# Mutational analysis of a minibinder against a DUF4275 family protein

The target was a DUF4275 family protein from Eubacteriales.

Target sequence: MNFEDFCAKLEILDEEEGNRVRDKYIEKFVDAKHPLYESQIKHRHKFSDGYCYEGYLWDYLKSKYFIEKEKIGEKAKTLGTIYVFWDIHSCERIFVKNYWKFGKNTVLKLPFSILMEGQQYLPEDIYIFDEKMTWTFVITHEDIDGTCYCLKSGNI

Starting binder sequence: MTAERLRRMVERAIRGLAAAPPDVFEELHPLIREEFDYFSQGLDPAVREELLGMYDAGVEERRR

Co-folded model of the target and the binder:
Amino acid sequence: MNFEDFCAKLEILDEEEGNRVRDKYIEKFVDAKHPLYESQIKHRHKFSDGYCYEGYLWDYLKSKYFIEKEKIGEKAKTLGTIYVFWDIHSCERIFVKNYWKFGKNTVLKLPFSILMEGQQYLPEDIYIFDEKMTWTFVITHEDIDGTCYCLKSGNI
Amino acid sequence: MTAERLRRMVERAIRGLAAAPPDVFEELHPLIREEFDYFSQGLDPAVREELLGMYDAGVEERRR
Repeated sequence: MNFEDFCAKLEILDEEEGNRVRDKYIEKFVDAKHPLYESQIKHRHKFSDGYCYEGYLWDYLKSKYFIEKEKIGEKAKTLGTIYVFWDIHSCERIFVKNYWKFGKNTVLKLPFSILMEGQQYLPEDIYIFDEKMTWTFVITHEDIDGTCYCLKSGNI
Repeated sequence: MTAERLRRMVERAIRGLAAAPPDVFEELHPLIREEFDYFSQGLDPAVREELLGMYDAGVEERRR
């Protein structure tokens, strides 16, 4: 699947809705009582291309458990439409094959199986969740002993 | 932001910028510089100078 085919199978949320979805994800899954939450996530600095928080949300999840990426791939075959976004860092844009085509504030809605097929077109750190935000999977750029570091949280 | 994590980000950014098309390179390198300047403000000054210097050297190397 090329990039054009991938884009034809997804929905890009408008900016206001995307920001609302990201903020609700943070409220639901990120630990606001963590000692570093204020400085790393809540505080946002204005840059020439928009706001940025310093941290990675996956460092500060309320509850997180390791999961194998293969298990996420199995779930993607049975779960339907999901949402995905990444941290609001401009540097993450250069880490992606089609790096500038999605903005740092972009939130996507698409079939979970299509996300897994098109993952090369997304940042290396992505947050995957259902519309009701009952669960999340996180795929990170970290590799631990040859195994991709992935996380799950919530009811899944 | 830890020095170790920022160092890895700087290294990845330099590799990405080296491979980027010219128009993407010109758009992104100053934006990334703004972020790294901000992310490094809490680090030891000597470490901060080293990491920002490493980034700036990588940008200059790409321009040759």

Binding was never measured, and all structures and outcomes described here were computed.

## L31M+F39K

L31M+F39K, in the binder's second helix, reduced predicted binding. M31 lay against target D49, as the leucine had. F39 had rested on target C52 and E54, whereas the lysine left C52, kept E54 and hydrogen-bonded to H89. Binder E27 also lost its salt bridge to target R93, and binder E35 its bonds to the S90 side chain and K104. Neither mutation could be blamed individually.

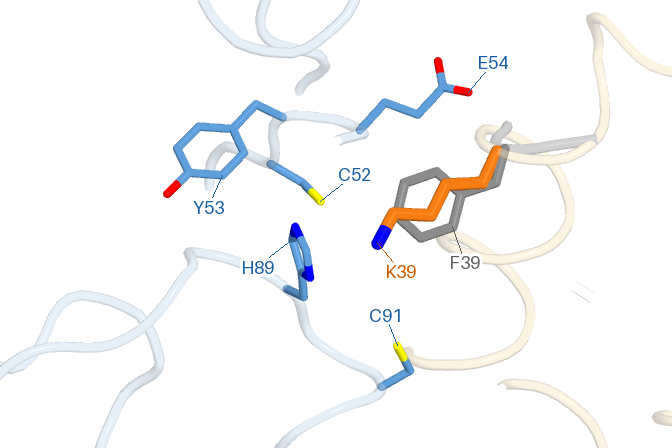
F39K near target C52, E54 and H89, with the old side chain gray, the new one orange and target residues blue. Only one of the repeated predictions is pictured each time, with dashes for its possible hydrogen bonds; the text goes by what most predictions agree on, which may be fewer bonds.

## F39L

Predicted binding was also reduced by F39L alone. Leucine preserved the hydrophobic character of the position and still met target E54, but no longer reached C52. A broad aromatic ring probably covered this loop better than a smaller, branched side chain.

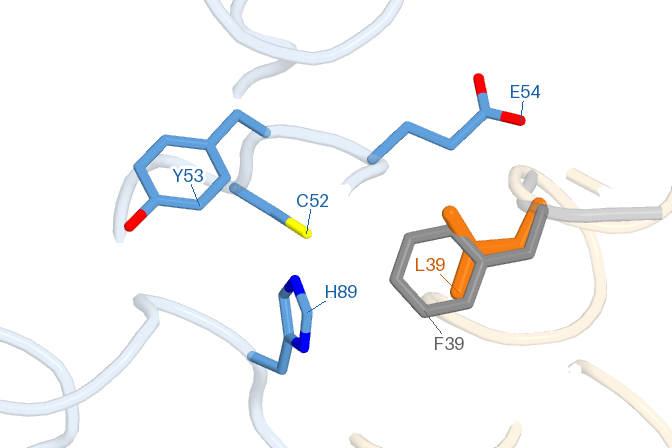
F39L beside target C52, Y53, E54 and H89.

## F39I

F39I likewise reduced predicted binding. Isoleucine kept target E54 and gave up C52, just as leucine had, suggesting that hydrophobicity could not substitute for the ring's size and shape.

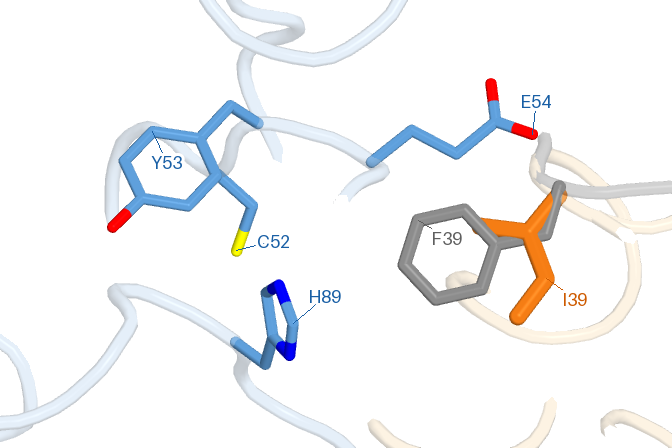
F39I with target C52, Y53, E54 and H89.

## E35V

With E35V, predicted binding was reduced. From the second helix, the glutamate had lain against target F47, H89 and S90, hydrogen-bonded to the S90 side chain and the backbone of S90 and C91, and formed a salt bridge with K104. Valine retained only the F47 contact. A carboxylate suits backbone amides and a neighbouring lysine, and losing that network probably outweighed the new contacts of binder Y38 and F39 with target H45 and F47, respectively.

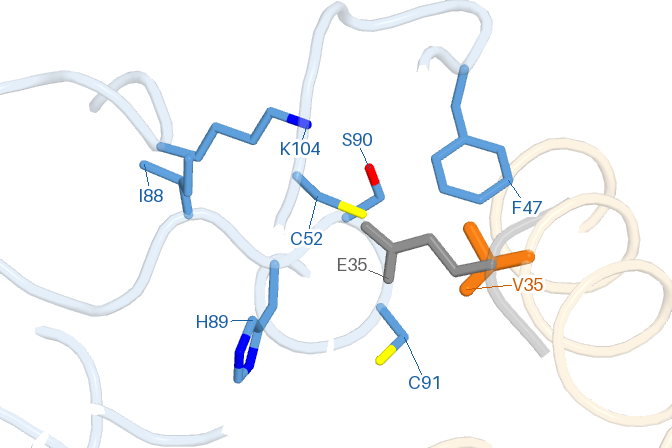
E35V among target F47, H89, S90, C91 and K104.

## R12P+V24I

The pair R12P+V24I reduced predicted binding. In the first helix, R12 had contacted target F95 and H141 and formed a salt bridge with E124. Proline, which is uncharged and tends to distort helices, kept only F95. In the second helix, I24 met target W100 as the valine had.

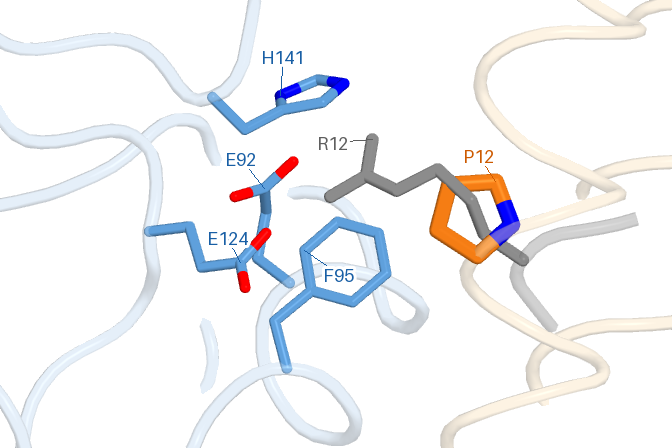
R12P near target E92, F95, E124 and H141.

## V24I

On its own, V24I left predicted binding essentially unchanged, and it was not carried forward. Both side chains touched target W100, so the extra carbon seemed to add little. This pointed to R12P as the costly mutation in the preceding variant.

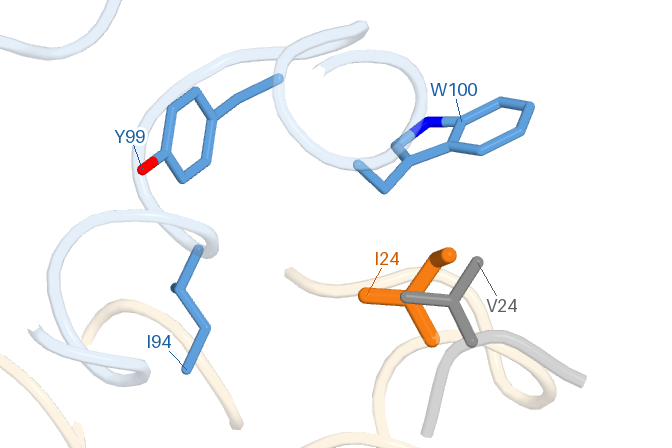
V24I beside target I94, Y99 and W100.

## R12G+Y38Q

Predicted binding was reduced for R12G+Y38Q. Glycine only grazed target F95 and lost H141 and the E124 salt bridge. In the second helix, Y38 had lain against target H45 and F47 and hydrogen-bonded to H43. Glutamine stayed against the same pair but bonded to H45 and E54 instead, while binder M1 lost hold of target E54. Either mutation could have contributed.

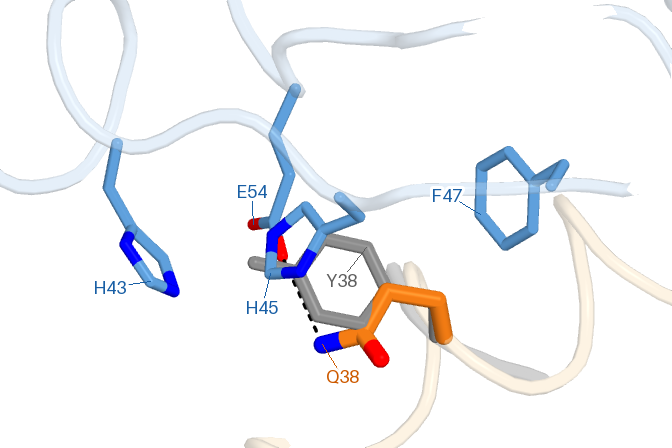
Y38Q with target H43, H45, F47 and E54.

## R12N+E27D

Combining the mutations in R12N+E27D reduced predicted binding. Neither new side chain made a lasting contact, so the salt bridges from binder R12 to target E124 and from binder E27 to target R93 both disappeared. Asparagine lacked arginine's charge and length, and aspartate was apparently too short despite keeping the charge. Their separate costs were unresolved.

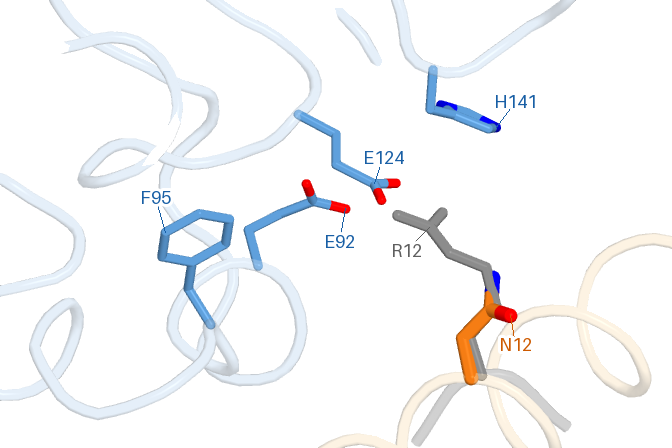
R12N near target E92, F95, E124 and H141.

## L28M+E35T

The L28M+E35T variant showed reduced predicted binding. In the second helix, methionine kept the leucine's contact with target I94 but not R93, which also lost its salt bridge to binder E27. Threonine touched target F47 and C91 but reproduced none of the glutamate's polar bonds. This agreed with E35V, although L28M may have shared the cost.

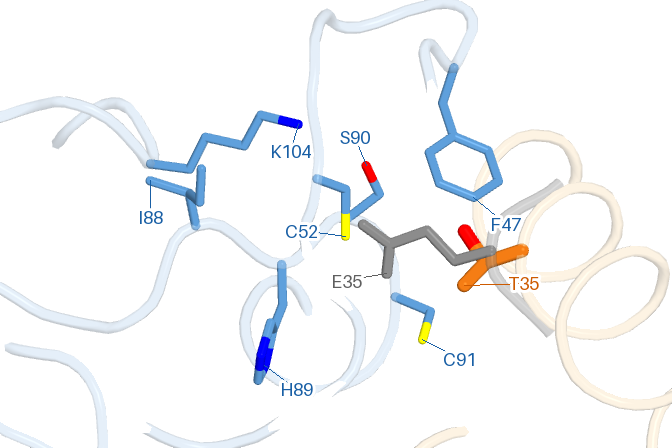
E35T among target F47, H89, S90, C91 and K104.

## P22D+Y38E

P22D+Y38E reduced predicted binding. Position 22, early in the second helix, made no persistent target contact with either residue. E38 remained against target H45 and F47 but exchanged the hydrogen bond to H43 for one to H45, and the backbone of binder M1 lost its bond to target E54. The resemblance to Y38Q suggested that H45 was a poor substitute for H43, though an indirect effect of P22D remained possible.

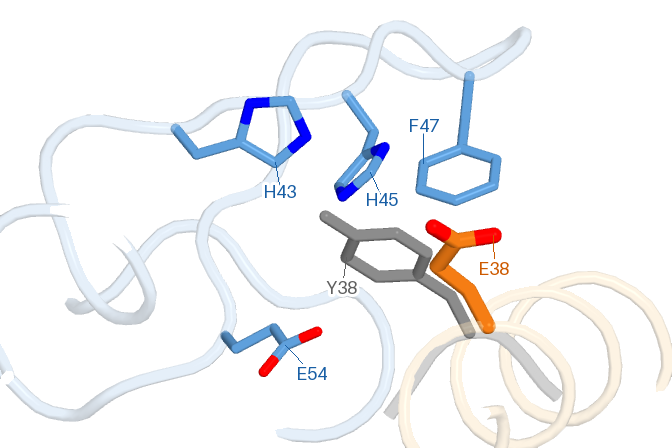
Y38E beside target H43, H45, F47 and E54.

## M9R

Predicted binding was improved by M9R, and this variant became the parent sequence. The methionine, in the first helix, had only brushed target Y56, C91 and F95. Arginine lay against Y56 and hydrogen-bonded to H89 and the E54 backbone. Its long side chain and hydrogen-bond donors evidently suited a site offering both an aromatic surface and polar acceptors. Binder F39 also gained contact with target F47 and Y53, while binder F36 left target C91.

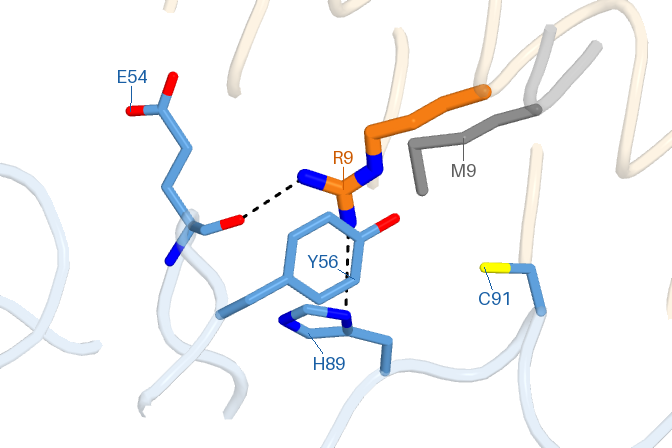
M9R with target E54, Y56, H89 and C91.

## G16L+D23E

Adding G16L+D23E improved predicted binding, and both mutations joined M9R in the parent sequence. G16, in the first helix, had scarcely reached target I94 and F95, whereas leucine settled against C91. E23, in the second helix, lightly touched target N98, where aspartate had made no stable contact. Binder R12 gained a hydrogen bond to target H141, and binder R15 a salt bridge to target E124. Leucine may have filled a gap and steadied the helix, but neither mutation was tested alone.

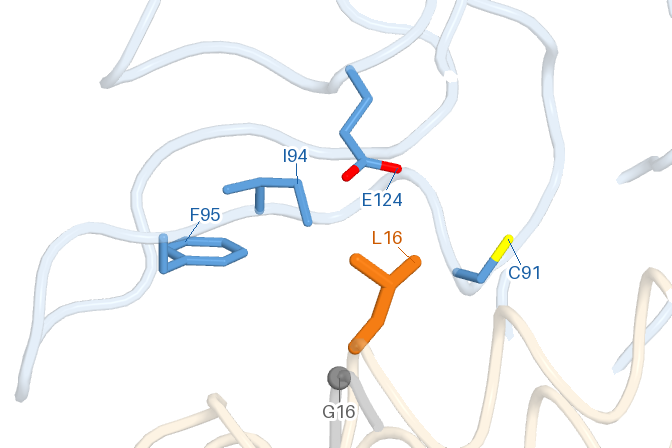
G16L near target C91, I94, F95 and E124.

## I32E

Relative to this new parent sequence, I32E reduced predicted binding. The isoleucine, in the second helix, had sat against target S90 and C91, while glutamate left both and only skimmed R93. Binder R12 also lost its hydrogen bond to target H141, and binder L28 its contact with target R93. The site appeared to prefer nonpolar packing to a carboxylate, even with a target arginine nearby.

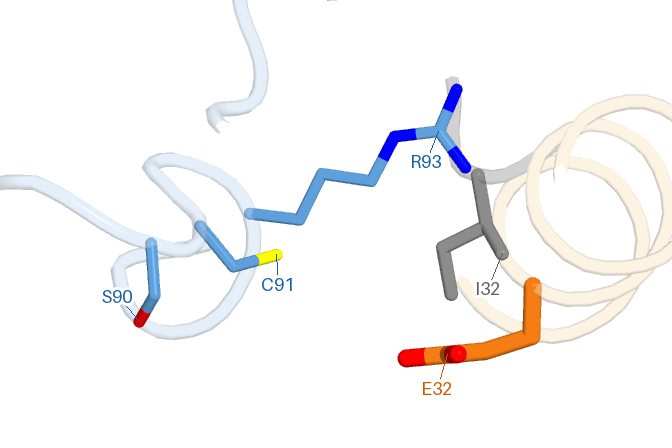
I32E beside target S90, C91 and R93.

## Y38V

Y38V reduced predicted binding. Valine still touched target H45 and F47 but could not hydrogen-bond to H43. The binder moved on the target, breaking a salt bridge from its R12 to target D125 and the contact of its F39 with target Y53. Every replacement of Y38 had lost the H43 bond, suggesting that the tyrosine's reach and hydroxyl both mattered.

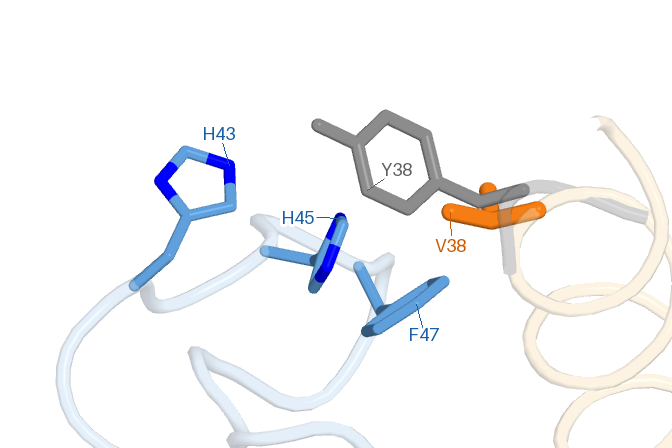
Y38V with target H43, H45 and F47.

## F39R

Predicted binding was greatly reduced by F39R. In the parent sequence, the ring lay against target F47, C52, Y53 and E54. Arginine hydrogen-bonded to the backbone of Y53 and E54 but abandoned F47 and C52. The binder repositioned, separating its M1 from target E54 and its R12 from target D125. As with the other replacements of F39, lost ring packing was the likely cause, and new polar bonds did not compensate.

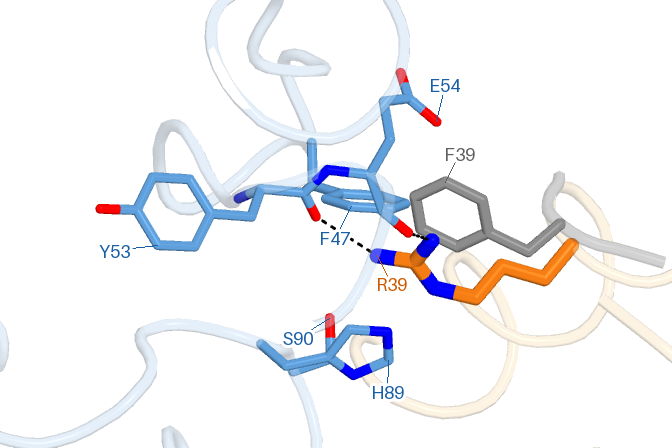
F39R near target F47, Y53, E54 and H89, with the old binder superimposed on the new pose.

## R9E+E35V

For R9E+E35V, predicted binding was sharply reduced. E9 hydrogen-bonded to target Y56 and H141, but lost the arginine's bonds to H89 and the E54 backbone and placed negative charge near target E142. V35 touched target F47, S90 and C91 while forfeiting the hydrogen bonds to S90 and the salt bridge to K104. The binder again changed position. E35V had already been unfavorable in an earlier parent sequence, and the charge reversal plausibly added to the penalty.

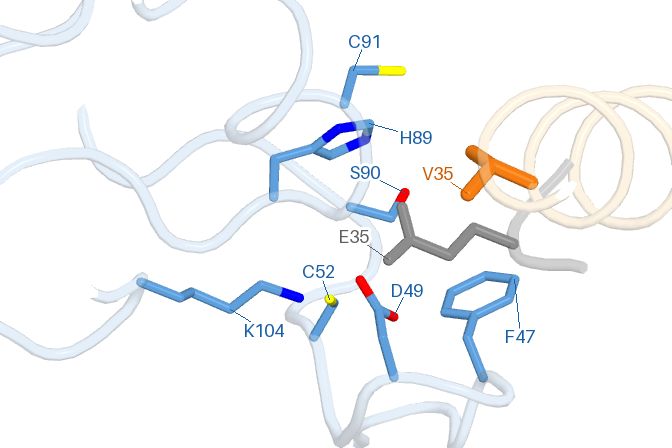
E35V among target F47, D49, H89, S90 and K104.

## The selected design

The best design overall carried M9R+G16L+D23E. Its predicted binding was greatly improved over that of the starting binder, and its interface was modelled with confidence.

Final binder sequence: MTAERLRRRVERAIRLLAAAPPEVFEELHPLIREEFDYFSQGLDPAVREELLGMYDAGVEERRR

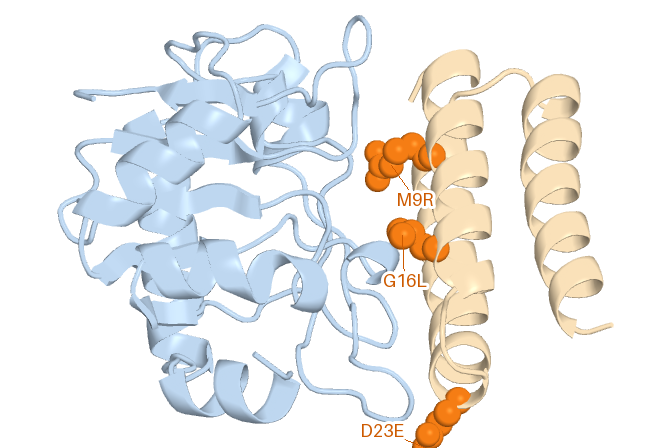
The whole final complex, with the target pale blue, the binder pale orange and the side chains of M9R+G16L+D23E as orange spheres.

## What the target required of a binder

In the binder's first helix, the predictions favored long, positively charged side chains: R9 for target Y56, H89 and the E54 backbone, and R12 for target H141 and the acidic E92, E124 and D125. Binder R5 and R15 added salt bridges to target D59 and E124, respectively, although neither was varied. Leucine at position 16 supplied nonpolar contact with target C91, with the caveat that it arrived together with D23E.

In the second helix, the predictions favored nonpolar I32 against target S90 and C91, and the carboxylate of E35 for target S90 and K104, despite its proximity to the like-charged D49. They also favored two aromatic residues: Y38, reaching target H43 while resting on H45 and F47, and F39, covering target F47, C52, Y53 and E54.

The predictions argued against short side chains at binder positions 12 and 35, an acid at 32 and probably at 9, and any of the tested replacements for the rings at 38 and 39, especially arginine at 39.